Researcher: The target is human ubiquitin carboxyl-terminal hydrolase 19 (USP19): LAFVKNDSYEKGPDSVVVHVYVKEICRDTSRVLFREQDFTLIFQTRDGNFLRLHPGCGPHTTFRWQVKLRNLIEPEQCTFCFTASRIDICLRKRQSQRWGGLE

The starting antibody Fv, numbered sequentially along each chain, is: VH: QVQLVQSGAEVKKPGASVKVSCKASGYTFTDYYIHWVRQAPGQGLEWMGRINPSGGSTKYAPRLQDRVTMTRDTSTSTVYMELSSLRSEDTAVYYCARDEIVGAWEVYYFDYWGQGTTVTVSS VL: DVVMTQSPLSLPVTLGQPASISCKSSQSLVYSDGNTYLNWFQQRPGQSPRRLIYKVSNRDSGVPDRFSGSGSGTDFTLKISRVEAEDVGVYYCMQGTHWPYTFGQGTRLEIK

Predicted complex (target, then binder):
């Protein structure tokens, strides 16, 4: 499992946004798996700062970050995006209510 | 070990219906799509549709949407595919296949397949 | 529906020689996210299909490195650098960009 710098916030009654601060993601091999009450980020990266935190790992290492969520999501309506500076994950809440925290 | 085990071969008359089962084991049933793909004798593969076992939502190929119904039973980790108004052209091997749920992107990898179920439609 | 056309339909190959299978789509397979959802499957005699390659060129887990995929847009190729006896079977391309998802008609690889 990977150590990743992250934050999150609720975007209105329907969504939670999660930011993961890892650069230079390999888009072809990286993705997010969504389940009813968790997600797993699977990625490869060339981010030198990130790789220095994981001795023995390199650009071909597959990293995993799994988060058990406080409430249920709709897996089919969640999205993710790899940007130059971070990974953005948008979780669609199953029920339109405040969570008060990600986990 | 991920395993998809399908029900046995079926022989049907034109106009009847068939219901094929696909029992999943070795993983969390509600975490993955189940797709159905069929293969007529000596022919290639045809995607029929898929179901999300978690909520039961479905998406069907346009050619079949009027005749196909997919359901699931989470208590037995089983998906069902029912094809109605059978014709001789529906004679095929029917496969279930598992796929990851990657959000709205609907990207299909079909990592594990059932053994196939032969359905023969003849008078 | 997007038509996926494979050639050749029958491919006899001598053991140890390379093999090449073409797949052409009737529409571009580049999705709005910039990815190209073109996959390759292998079906050995009497077995269910097995995924070999996803998103044009990514080998699935456990697939030997003698298999490679390439291409863009509407034109795609699966190559086997050195055919082995276990490679006998039918190979299908499949597109996942346009609904409904469609397969090519298959290429039968045989050892001559």
């Amino acid at each position: 499992l990977a150590f990743v710098k992250n934050d999150s916030y609720e975007k209105g009654p329907d969504s939670v946004v999660v930011h993961v601060y890892v650069k230079e993601i390999c888009r072809d091999t990286s993705r997010v798996l969504f389940r009813e009450q968790d997600f797993t980020l699977i990625f490869q990266t060339r981010d030198g700062n990130f790789l220095r935190l994981h001795p023995g790992c390199g650009p071909h290492t597959t990293f995993r970050w799994q988060v058990k969520l406080r409430n249920l999501i709709e897996p089919e309506q969640c999205t993710f995006c790899f940007t130059a500076s971070r990974i953005d994950i948008c979780l669609r809440k199953r029920q339109s209510q405040r969570w008060g925290g990600l986990e | 070990q991920v395993q998809l085990v399908q029900s046995g071969a079926e022989v049907k008359k034109p106009g009847a219906s068939v219901k094929v089962s696909c029992k999943a084991s070795g993983y969390t049933f509600t975490d993955y799509y189940i797709h159905w793909v069929r293969q007529a004798p000596g022919q290639g593969l045809e995607w029929m549709g898929r179901i999300n076992p978690s909520g039961g939502s479905t998406k069907y190929a346009p050619r079949l949407q009027d005749r196909v119904t997919m359901t699931r039973d989470t208590s037995t980790s089983t998906v069902y595919m029912e094809l109605s108004s059978l014709r001789s052209e529906d004679t095929a091997v029917y496969y279930c296949a598992r796929d990851e749920i990657v959000g709205a992107w609907e990207v299909y990898y079909f990592d594990y397949w059932g053994q196939g179920t032969t359905v023969t439609v003849s008078s | 529906d997007v038509v996926m056309t494979q050639s050749p339909l029958s491919l006899p190959v001598t053991l140890g020689q390379p093999a090449s299978i073409s797949c052409k789509s009737s529409q571009s397979l580049v999705y709005s996210d910039g990815n190209t959802y073109l996959n390759w499957f292998q079906q050995r005699p009497g077995q269910s299909p097995r995924r070999l390659i996803y998103k044009v060129s990514n080998r699935d887990s456990g697939v030997p490195d003698r298999f490679s995929g390439s291409g863009s847009g509407t034109d795609f190729t699966l190559k086997i650098s050195r055919v082995e006896a276990e490679d006998v079977g039918v190979y299908y391309c499949m597109q996942g960009t346009h609904w409904p998802y469609t397969f090519g008609q298959g290429t039968r690889l045989e050892i001559k």

Modeller: All structures and effects here are computed predictions and may not reflect real binding.

Researcher: With heavy T30D and W105T, would you expect a stronger or weaker binder?

Modeller: Neither; it is predicted to be just as poor. With or without these CDR-H1 and CDR-H3 changes, the antibody finds no reliable placement, so the start remains the working design.

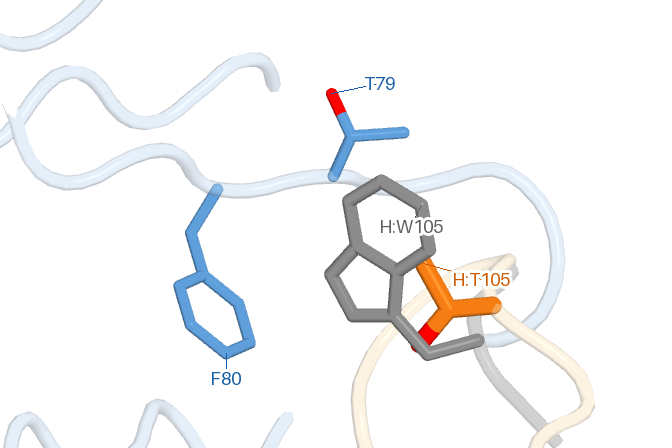
Heavy W105T, with the old side chain gray, the new one orange, and target Thr79 and Phe80 blue. The close-ups each come from a single predicted structure, whose polar contacts are dashed; the description keeps to bonds found in a majority of the models.

Researcher: Does the heavy W105F mutant bind less or more avidly?

Modeller: Equally poorly, by prediction. A smaller aromatic ring still yields no dependable interface, and the change is dropped.

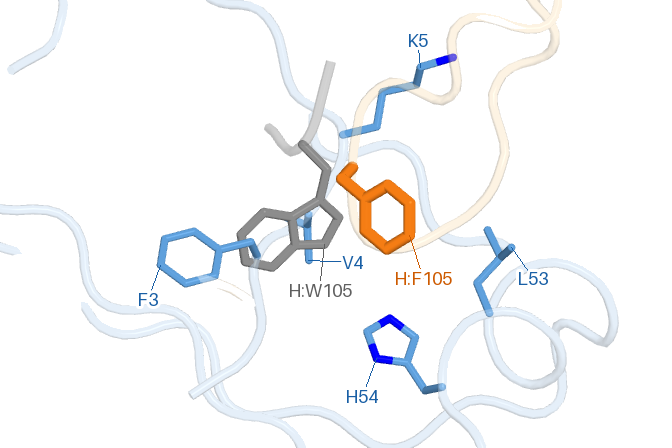
Heavy W105F near target Phe3, Val4 and Leu53, with the old binder overlaid on the new pose.

Researcher: Explain what heavy W105T with light N58R does to binding.

Modeller: The pair greatly enhances predicted binding, and both enter the working design. The antibody now settles into place, with light Arg58 in CDR-L2 against target Thr29, while heavy Thr105 makes no lasting contact. Arginine may suit this loop because target Asp28 is acidic, but neither change is tested alone.

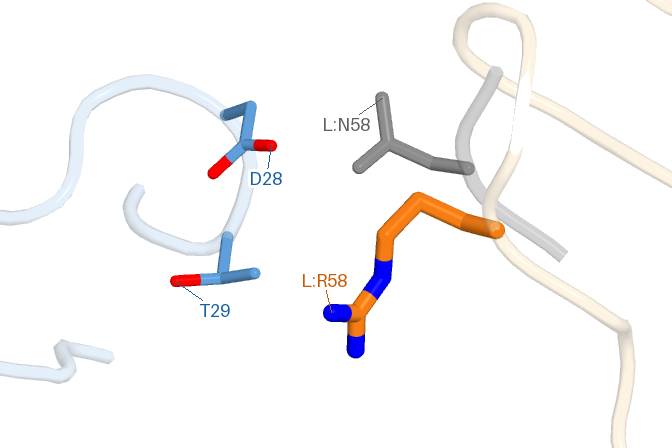
Light N58R beside target Asp28 and Thr29.

Researcher: How does a mutant with light Y31H, S32Y and R58N fare against the working design?

Modeller: Probably worse, in the prediction, so it is set aside. Light Tyr31 and Ser32 in CDR-L1 have no stable contacts to lose, but the arginine touching target Thr29 goes, and the placement becomes uncertain.

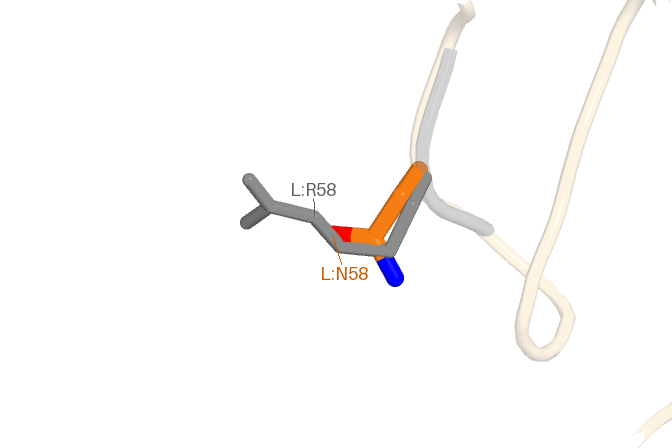
Light R58N, with the old binder overlaid on the new pose and no target residue close enough to draw.

Researcher: Would heavy Y33R with light R58N make a stronger or weaker binder?

Modeller: A far weaker one is predicted. Heavy Tyr33 in CDR-H1 rests against target Glu76, so this mutant replaces two contacting residues, and no clear pose survives.

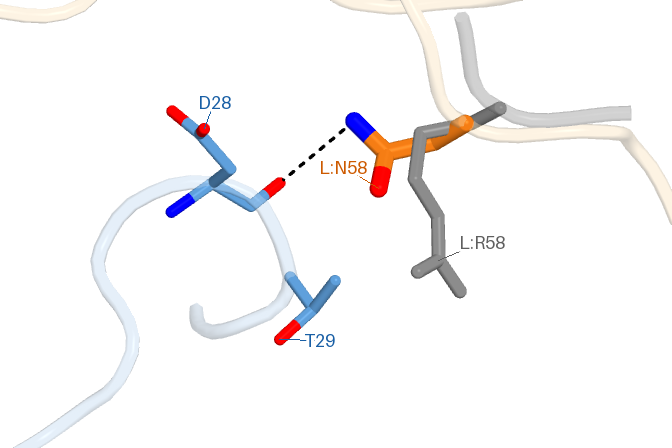
Light R58N beside target Asp28 and Thr29.

Researcher: Does heavy A104Y with light R58N bind less or more avidly?

Modeller: Far less avidly, as modelled, with no settled placement. Heavy Ala104 in CDR-H3 shares a backbone hydrogen bond with target Cys78. A bulky ring might obstruct that close approach, though the missing arginine could also explain the loss.

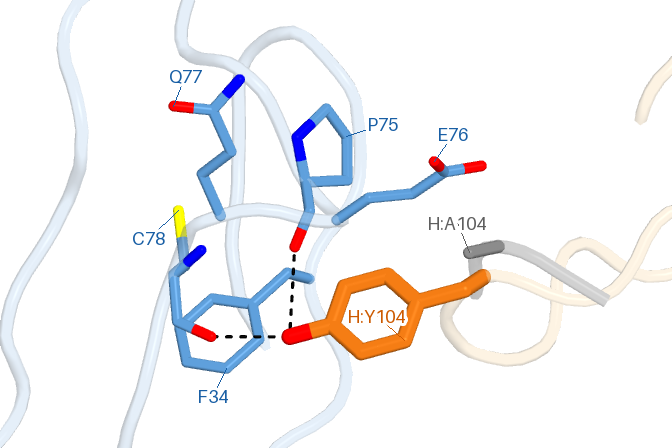
Heavy A104Y near target Phe34 and Pro75 to Cys78, with the old binder overlaid on the new pose.

Researcher: Explain what heavy K59Y with light R58N does.

Modeller: It severely impairs predicted binding. Heavy Lys59 in CDR-H2 has no consistent target partner, yet the pose becomes unreliable, which casts suspicion on the light chain change.

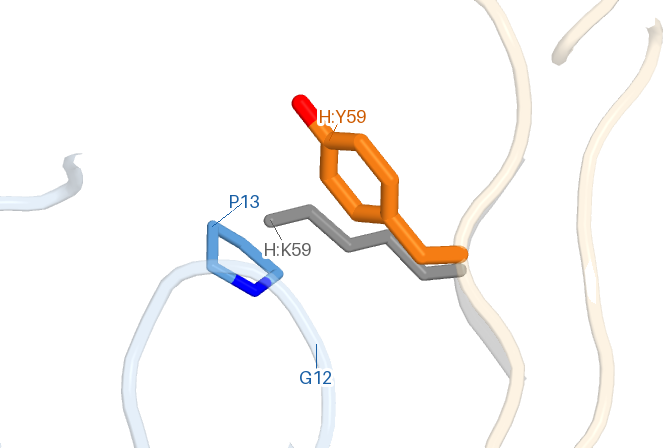
Heavy K59Y near target Gly12 and Pro13, with the old binder overlaid on the new pose.

Researcher: Briefly, how does light D33E with light R58N fare?

Modeller: Far worse, by prediction, and the working design stands. Light Asp33 in CDR-L1 only grazes target Arg27, and glutamate keeps its charge, yet the placement is lost. Every mutant removing light Arg58 so far shares that loss, suggesting this design depends on it.

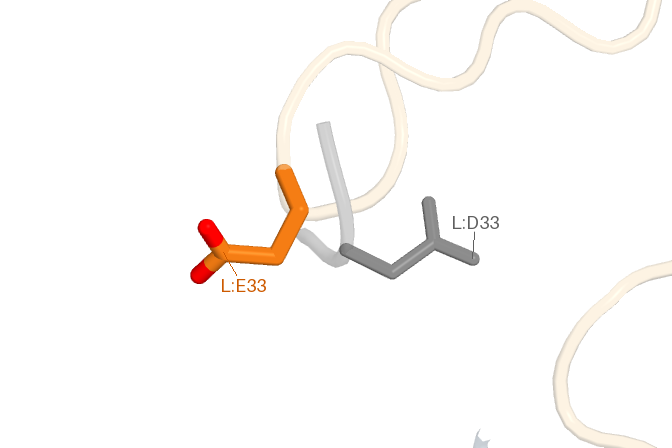
Light D33E, with the old binder overlaid on the new pose and no target residue close enough to draw.

Researcher: If heavy N52Y, heavy V102L and light T97S were made, would you call the result stronger or weaker?

Modeller: Stronger, as predicted, and all three are carried forward. In CDR-H2, heavy Tyr52 gives up asparagine's hydrogen bond to target Glu76 and lies against Pro75 and Glu76, while heavy Tyr33 gains a hydrogen bond to that glutamate.

Heavy Val102 in CDR-H3 only brushes target Arg31 to Phe34 and Phe80, whereas leucine packs against Arg31, perhaps because it reaches farther toward that strand. Light residue 97 in CDR-L3 makes no lasting contact either way. This mutant alone cannot apportion the credit.

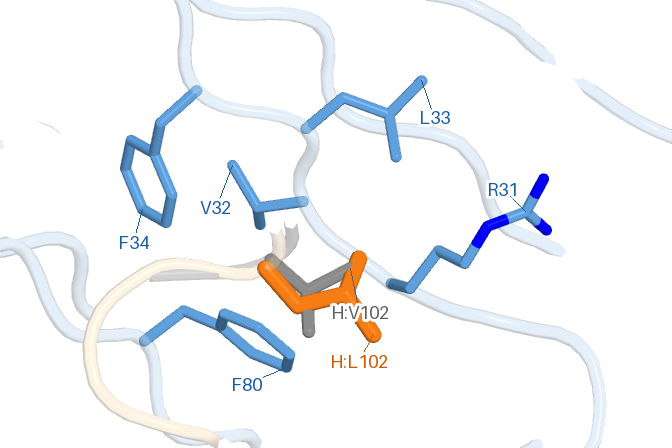
Heavy V102L beside target Arg31 to Phe34 and Phe80.

Researcher: Does heavy S57W with light R58K bind less or more avidly than this working design?

Modeller: Far less avidly, in the prediction, so neither is kept. Heavy Ser57 hydrogen-bonds to target Glu76, and light Arg58 now forms a salt bridge with target Asp28; the mutant has no trustworthy pose. Tryptophan removes the hydroxyl and may crowd the site, while lysine keeps the charge with a different geometry. Either could be responsible.

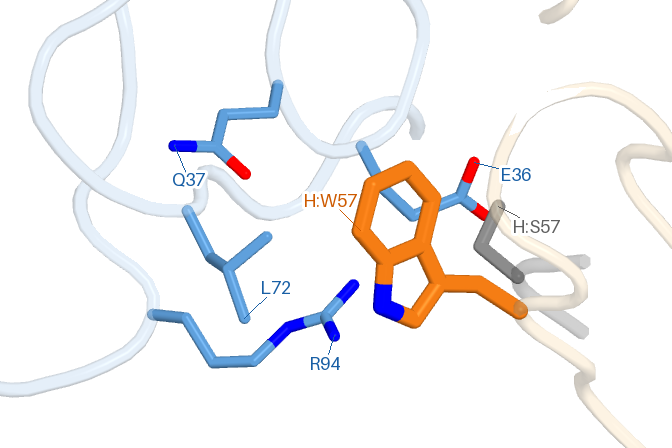
Heavy S57W near target Glu36, Gln37, Leu72 and Arg94, with the old binder overlaid on the new pose.

Researcher: Explain what heavy Y52N with light R58N does to binding.

Modeller: It leaves predicted binding about unchanged, so the working design stays. Heavy Asn52 regains its hydrogen bond to target Glu76 as heavy Tyr33 loses its own. Light Asn58 gives up the salt bridge and only skims target Asp28 and Thr29. New packing may compensate: heavy Ser54, Glu100 and Ala104 meet target Glu36, Arg31 and Gln77, respectively. The arginine now seems dispensable, possibly because heavy Leu102 helps hold the pose.

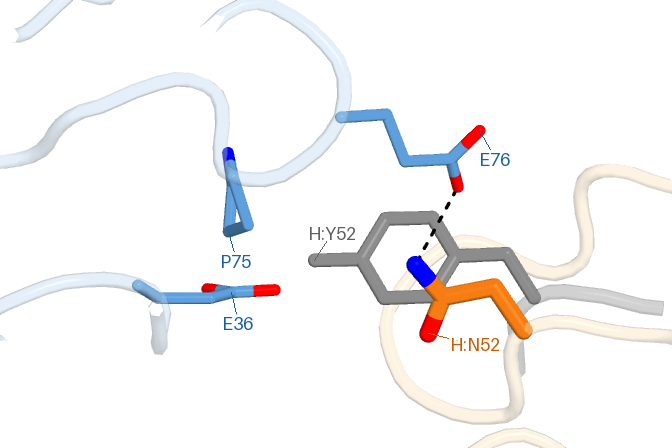
Heavy Y52N beside target Glu36, Pro75 and Glu76.

Researcher: How does the mutant with heavy Y52N, L102V and E106P fare?

Modeller: About equally, as modelled, and it is not adopted. Heavy Glu106 in CDR-H3 sits near the like charge of target Glu76; proline removes that pairing and makes no stable contact. Heavy Asn52 again replaces Tyr33 in hydrogen-bonding to Glu76, and heavy Val102 still meets target Arg31. Light Asn35 and Arg58 gain packing with target Arg27 and Asp28. These contacts do not explain the lack of a gain.

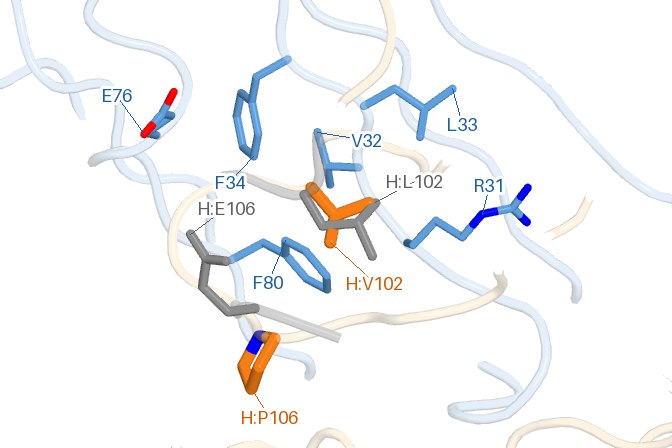
Heavy L102V and E106P with target Arg31 to Phe34, Glu76 and Phe80.

Researcher: Would heavy Y52N and E106P with light R58N give a stronger or weaker binder?

Modeller: Stronger, by prediction, and this becomes the working design. Heavy Asn52 takes over from Tyr33 in hydrogen-bonding to target Glu76, light Asn58 touches target Asp28 without a salt bridge, and heavy Leu102 adds contact with target Leu33.

Only E106P separates this from the earlier Y52N and R58N mutant, so it earns the credit in this background. It plausibly relieves repulsion from Glu76 or stiffens the loop. The benefit seems to depend on context, since the mutant combining it with heavy Val102 and light Arg58 only draws level.

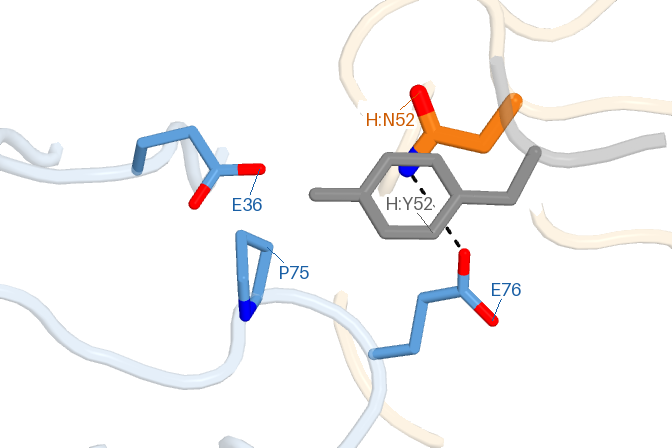
Heavy Y52N with target Glu36, Pro75 and Glu76.

Researcher: Does the light S97T mutant bind less or more avidly?

Modeller: About equally avidly, as predicted. Neither side chain holds a target contact, and serine stays.

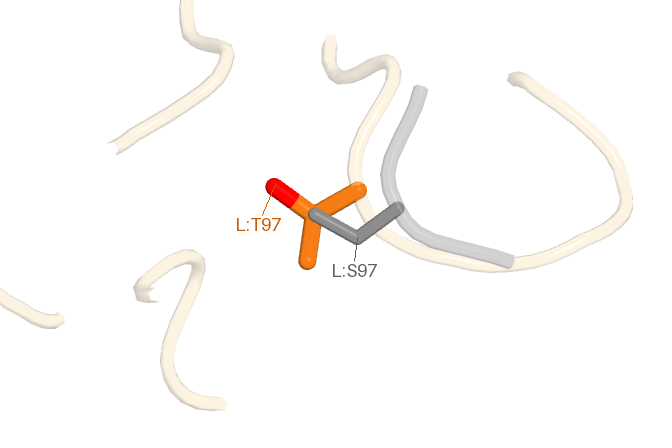
Light S97T, with no target residue close enough to draw.

Researcher: Which design is best overall?

Modeller: The one carrying heavy V102L, W105T and E106P with light T97S: VH: QVQLVQSGAEVKKPGASVKVSCKASGYTFTDYYIHWVRQAPGQGLEWMGRINPSGGSTKYAPRLQDRVTMTRDTSTSTVYMELSSLRSEDTAVYYCARDEILGATPVYYFDYWGQGTTVTVSS VL: DVVMTQSPLSLPVTLGQPASISCKSSQSLVYSDGNTYLNWFQQRPGQSPRRLIYKVSNRDSGVPDRFSGSGSGTDFTLKISRVEAEDVGVYYCMQGSHWPYTFGQGTRLEIK

It is predicted to bind far better than the start, with moderate confidence in its interface.

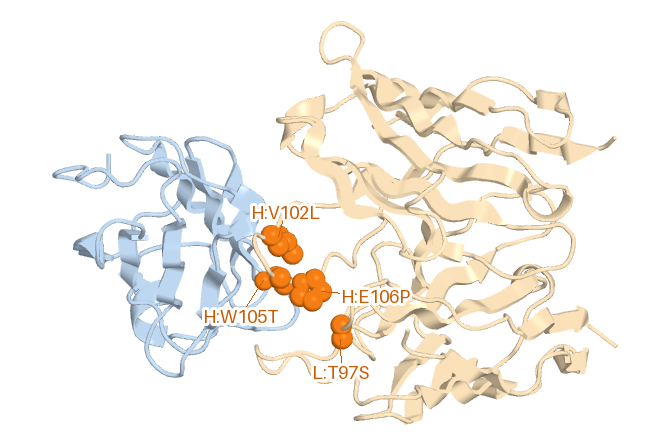
The final complex, with the target pale blue, the binder pale orange and side chains differing from the start as orange spheres.

Researcher: What does this target want from a binder?

Modeller: The predictions favor surrounding target Glu76 with complementary heavy chain residues: Arg50 for a salt bridge, compact Asn52 and Ser57 for hydrogen bonds, and aromatic Tyr33 for packing. Tyrosine is also tolerated at heavy 52. Nearby, heavy Ser54 hydrogen-bonds to target Glu36, and heavy Asp31 rests against target Arg35.

In CDR-H3, they favor backbone hydrogen bonds from Ile101 and Ala104 to target Phe34 and Cys78. Acidic heavy Glu100 pairs with target Arg31, which heavy Tyr109 also touches, and hydrophobic heavy Leu102 covers Arg31 and Leu33. Light Lys55 and Asn58 meet the target loop around Arg27 and Asp28, where arginine at light 58 seems important only before heavy Leu102 arrives.

The predictions argue against an acid at heavy 106, close to target Glu76. Bulky rings at heavy 57 or 104 and arginine at heavy 33 also look risky, though each appears only alongside the loss of light Arg58.